Minibinder mutations against a putative Micrococcaceae adhesin

The binder covers a surface of a putative adhesin from Micrococcaceae that is built mostly from loops, with tyrosines, glycines and a methionine lying among charged and polar residues. The 94-residue minibinder meets it with two helices and nearby loops.

Target sequence, possibly a single domain: MHYTYEAPGAVDAVVNLAMGELVVTADDVETITVDVTPTKADRPADVRAAENTEVDFAAGRLTVTQKRESLISTWVNKGWSIDVHVRVPKRSRIQAKSAYGNIRVVGMIGPSSLTASYGDITAGDVAELSAKTAYGDVVVDRVSGTTRLTGTTVRVGEVYGEATVKSTQGDLSTGLVMGRLEAISAQGRIDVRTLMGELDARSAHGKIRVDEAVSGTATLNVNYGDIQIGIREGSLTWLDLDSKQGAVRNELDALPDAPADDDGDRLKITARAGYGSVRVFRAAAA

Starting binder: GALRIYRRSDGEVVLEFRADGERYRLVVTVRPRREVSRAEHERVIAEARTLLERMIPPLVMNAEFGLRFARKQARVIARRYPGHRIRVRLEELN

All structures and binding outcomes here are computed, and none is measured. Each variant is made from the incumbent, the best binder so far, and compared with it.

1. The first variant carries p.Arg54Tyr and p.Phe65Leu. Arg54, on helix 1, touches target Tyr135 and hydrogen-bonds to Gln169 and, through the backbone, Tyr118. Phe65, on helix 2, rests against target Met19, Tyr100, Gly101 and Tyr118. Predicted affinity decreases sharply, and no reliable complex emerges. Leucine may fill the phenyl ring's space poorly, though either mutation could be responsible.

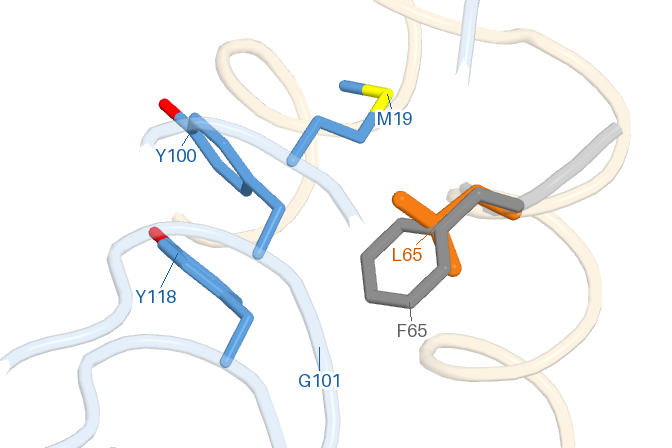
The p.Phe65Leu site, with the old side chain gray, the new one orange, and target Met19, Tyr100, Gly101 and Tyr118 blue. Each close-up shows one of several predicted models, with close polar atoms joined by dashes; some don't hold up in repeat predictions, and the text doesn't count them.

2. On helix 2, p.Lys72Gln and p.Arg79Lys replace residues that form salt bridges with target Asp120 and Asp171, respectively. The variant scores far below the incumbent, and its placement is uncertain. Lysine preserves the charge at 79, so neutralizing position 72 is the likelier cause.

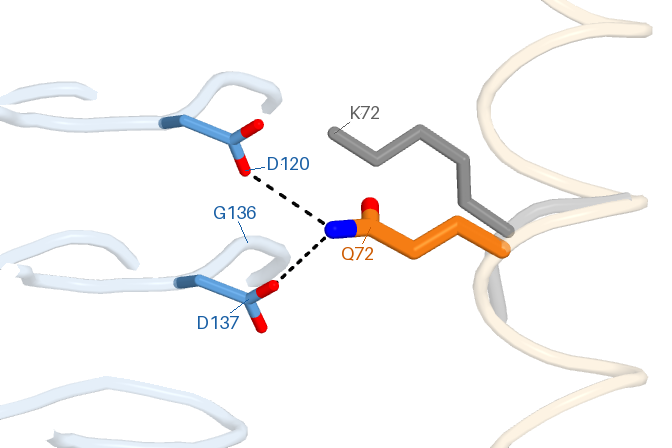
Binder p.Lys72Gln beside target Asp120, Gly136 and Asp137.

3. The mutations p.Asn62Tyr and p.Lys72Leu alter a loop residue touching target Met19 and the lysine paired with target Asp120. This binder is predicted to bind far more weakly, with no dependable binding geometry. Leucine cannot pair with a carboxylate, and tyrosine may crowd the loop.

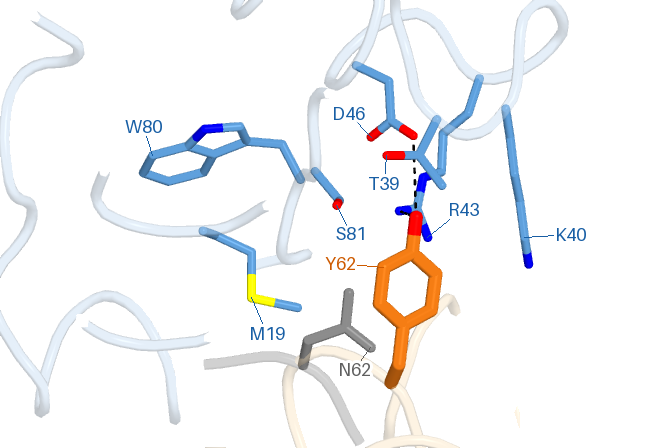
Binder p.Asn62Tyr with target residues including Met19, Lys40, Arg43 and Trp80.

4. Here p.Arg54Trp accompanies p.Arg79Lys. Arg54 contacts target Tyr118, Tyr135 and Gln169, while Arg79 pairs with target Asp171. The result is inferior by the score. Lys79 keeps the salt bridge. Trp54 keeps the backbone bond and adds a hydrogen bond to target Tyr135, but lies against Gln169 without bonding to it. These largely preserved contacts do not readily explain the decline.

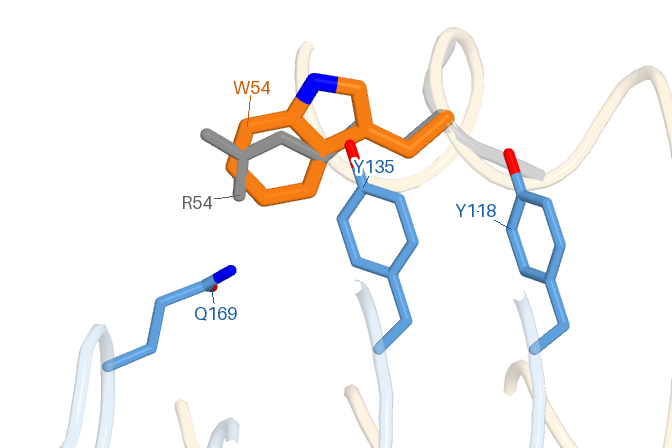
Binder p.Arg54Trp among target Tyr118, Tyr135 and Gln169.

5. Within helix 1, p.Arg54Gly removes the side chain reaching target Tyr135 and Gln169, and p.Pro57Leu replaces a proline lying against target Tyr100 and Tyr118. Predicted affinity decreases. Gly54 retains only the backbone bond, and Leu57 touches only target Tyr100. Binder Met61 and Phe65 both lose target Met19, although Met61 gains target Thr74. Looser packing across the tyrosines is a plausible cause.

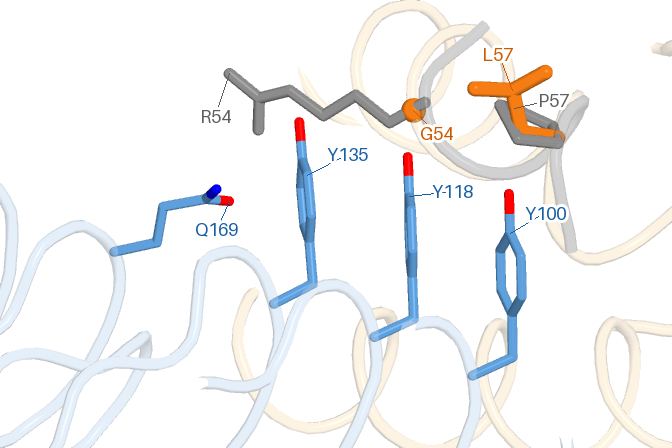
Binder p.Arg54Gly and p.Pro57Leu with target Tyr100, Tyr118, Tyr135 and Gln169.

6. This variant combines p.Arg54Ile, at the same arginine, with p.Pro58Leu, at a proline nestled against target Tyr100 and Tyr118. It is far inferior by the score and cannot be placed reliably. Proline rings stack well on aromatic faces, a fit that leucine may spoil, but the branched isoleucine could also contribute.

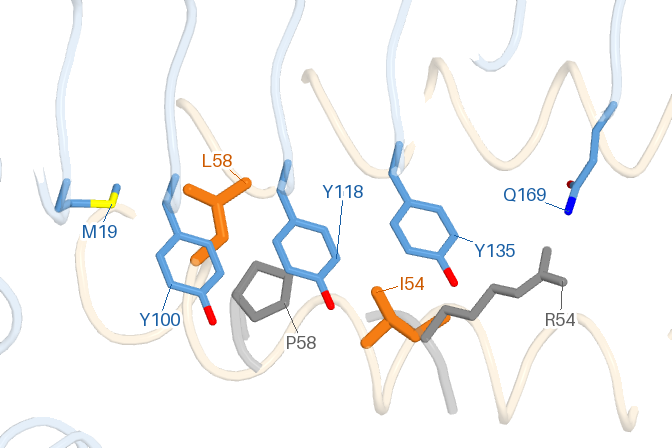
Binder p.Arg54Ile and p.Pro58Leu with target Met19, Tyr100, Tyr118, Tyr135 and Gln169.

7. Next come p.Met55Leu and p.Glu64Leu. Met55, on helix 1, touches target Tyr118, and Glu64, on helix 2, forms a salt bridge with target Lys40. Predicted affinity decreases greatly, leaving no trustworthy interface to inspect. The cost could lie in the lost charge pair or in exchanging flexible methionine for a branched side chain.

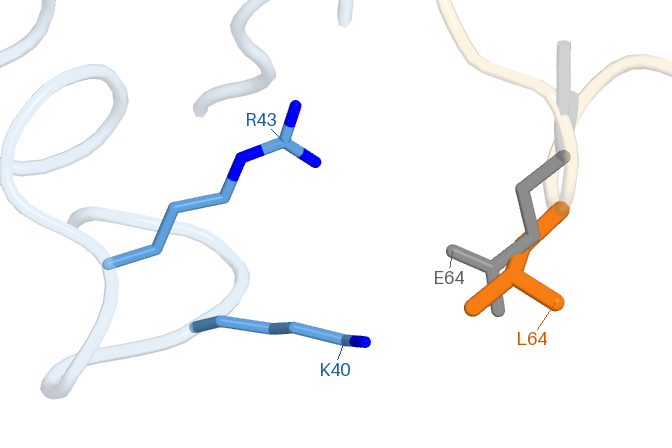
Binder p.Glu64Leu near target Lys40 and Arg43.

8. With p.Phe69Gln and p.Gly83Ala, the changes fall on a helix 2 ring that contacts target Tyr118, Gly119 and Tyr135, and on a loop glycine with no persistent target contact. The variant scores above the starting design and becomes the incumbent, carrying both mutations forward. Gln69 only grazes the ring's former partners, Ala83 makes no lasting contact, and binder Met55 now also reaches target Tyr135. Removing the ring may let helix 1 settle against the tyrosines, or alanine may steady the loop. Neither mutation is tested alone.

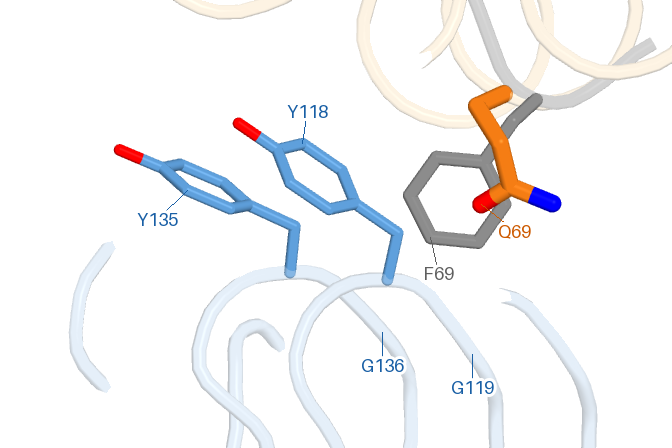
Binder p.Phe69Gln facing target Tyr118, Gly119, Tyr135 and Gly136.

9. Helix 1 receives p.Arg54Ser and p.Met61Arg. In the incumbent, Arg54 engages target Tyr118, Tyr135 and Gln169, and Met61 lies against target Met19 and Tyr100. Predicted affinity increases, and both mutations pass into the new incumbent. Ser54 keeps the backbone bond and the contact with target Tyr135, while binder Gln73 takes over hydrogen bonding to target Gln169. Arg61 retains methionine's partners and adds target Trp80. Its long chain and flat, cationic tip may suit these aromatic neighbors, though the gain belongs to the pair of mutations.

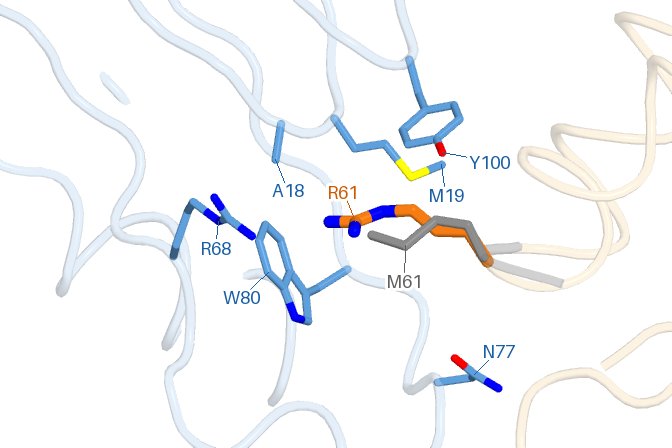
Binder p.Met61Arg with target residues including Met19, Trp80 and Tyr100.

10. Both p.Pro58Ala and p.Phe65Leu replace rings resting on target Tyr100 and Tyr118, with Phe65 also touching target Met19 and Gly101. The variant is predicted to bind much more weakly, and its position on the target is unresolved. As in variants 1 and 6, disturbed ring packing is a reasonable explanation, but neither position is isolated.

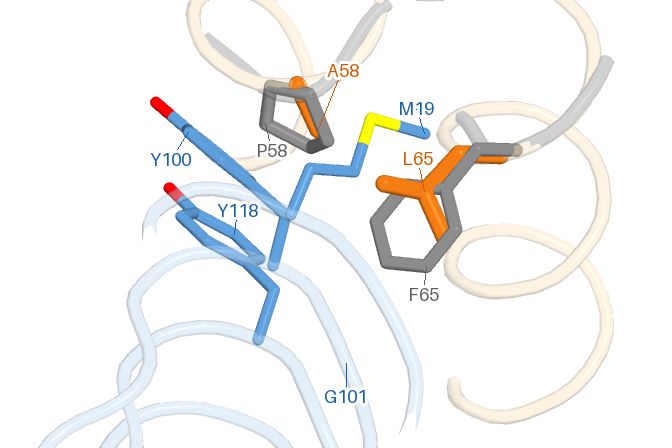
Binder p.Pro58Ala and p.Phe65Leu, superimposed on the earlier design's pose, with target Met19, Tyr100, Gly101 and Tyr118.

11. Aromatic side chains enter through p.Pro57Phe and p.Lys72Tyr. The incumbent's Pro57 touches target Tyr118, and its Lys72 pairs with target Asp120. By the score, this design is greatly inferior, and it yields no credible bound arrangement. Losing the positive charge at 72 is again a suspect, as is the added bulk at 57.

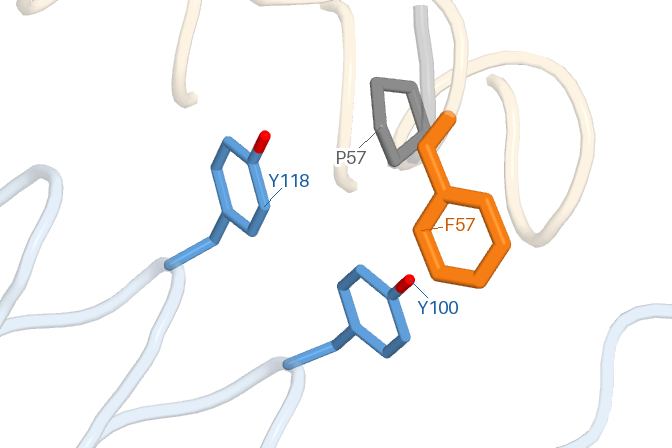
Binder p.Pro57Phe, overlaid on the earlier design's pose, beside target Tyr100 and Tyr118.

12. The pair p.Pro57Ala and p.Arg61Leu changes the proline on target Tyr118 and the arginine against target Met19, Trp80 and Tyr100. It scores below the incumbent. Ala57 merely brushes target Tyr100 and Tyr118, Leu61 loses target Trp80, and binder Gln73 no longer bonds to target Gln169. The smaller side chains probably cover the aromatic surface less fully.

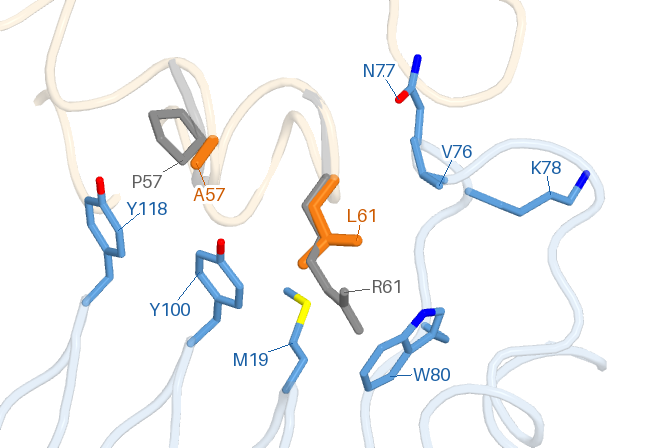
Binder p.Pro57Ala and p.Arg61Leu with target residues including Met19, Trp80, Tyr100 and Tyr118.

13. In this variant, p.Pro58Asp replaces the proline against target Tyr100 and Tyr118, and p.Val76Ala shortens a helix 2 residue touching target Thr152 and Gln169. A large decrease in predicted affinity follows, and the modelled complex is too uncertain to read. A carboxylate may be costly to bury against the tyrosines, and alanine offers less packing surface than valine.

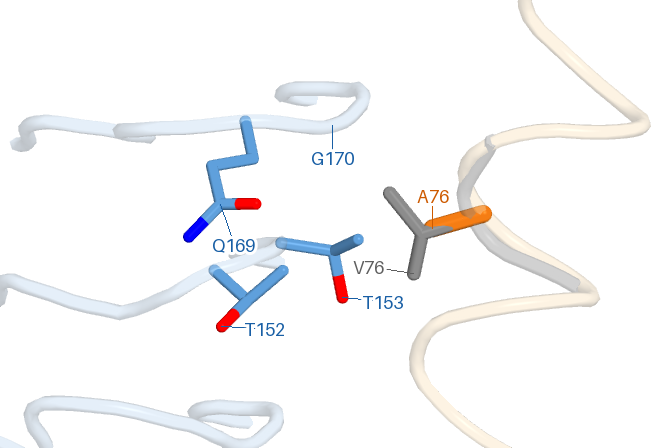
Binder p.Val76Ala, mapped onto the earlier design's pose, with target Thr152, Thr153, Gln169 and Gly170.

14. The mutations p.Asp20Asn and p.Glu64Lys replace a loop aspartate touching target Lys78 and a glutamate that now only skims target Lys40. Predicted affinity is essentially unchanged, and the incumbent stays. Asn20 touches target Asn77 instead, Lys64 has no consistent partner, and binder Gln73 loses its bond to target Gln169. Neither acidic side chain appears essential in this background.

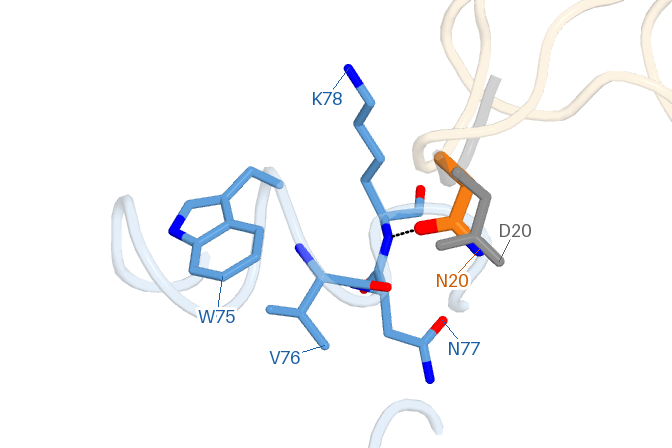
Binder p.Asp20Asn alongside target Trp75, Val76, Asn77 and Lys78.

The best design overall is variant 9, which carries p.Arg54Ser, p.Met61Arg, p.Phe69Gln and p.Gly83Ala. It scores far above the starting binder, and its interface is modelled with confidence.

Final binder: GALRIYRRSDGEVVLEFRADGERYRLVVTVRPRREVSRAEHERVIAEARTLLESMIPPLVRNAEFGLRQARKQARVIARRYPAHRIRVRLEELN

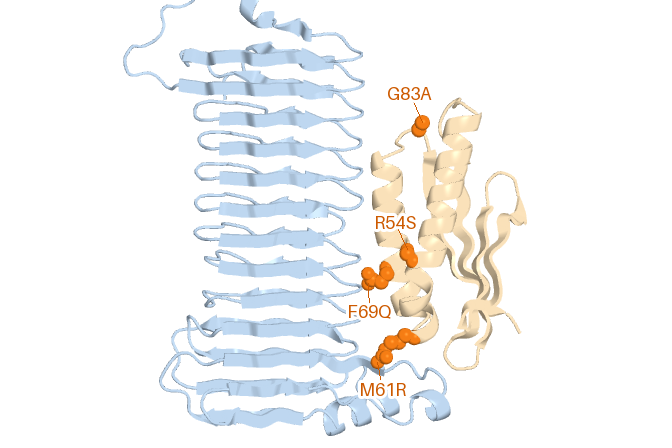
The whole final complex, with the target pale blue, the binder pale orange, and side chains that differ from the start as orange spheres.

The predictions favor a binder that fits closely over target Met19, Tyr100, Tyr118 and Tyr135. Because every variant pairs mutations, the preferences at single positions are inferences. On the binder, they point to prolines at 57 and 58, phenylalanine at 65 and flexible methionine at 55 for packing on the tyrosines, with a positive charge at 72 facing target Asp120. Small, polar serine at 54 is favored together with arginine at 61, which reaches target Trp80. Glutamine at 69 is likewise favored together with alanine at 83. Binder Gln73, Val76 and Arg80 extend the interface over target Thr152, Gln169 and Gln187, although the Gln73 bond seems dispensable and Arg80 is untested.

The predictions argue most strongly against combinations that neutralize binder Lys72 or replace Pro58 or Phe65. They also disfavor those that replace Pro57, put glycine or a bulky hydrophobic residue at 54, or introduce leucine at 61 or at 55 and 64 together. Binder positions 20 and 64 appear to leave room for other polar side chains.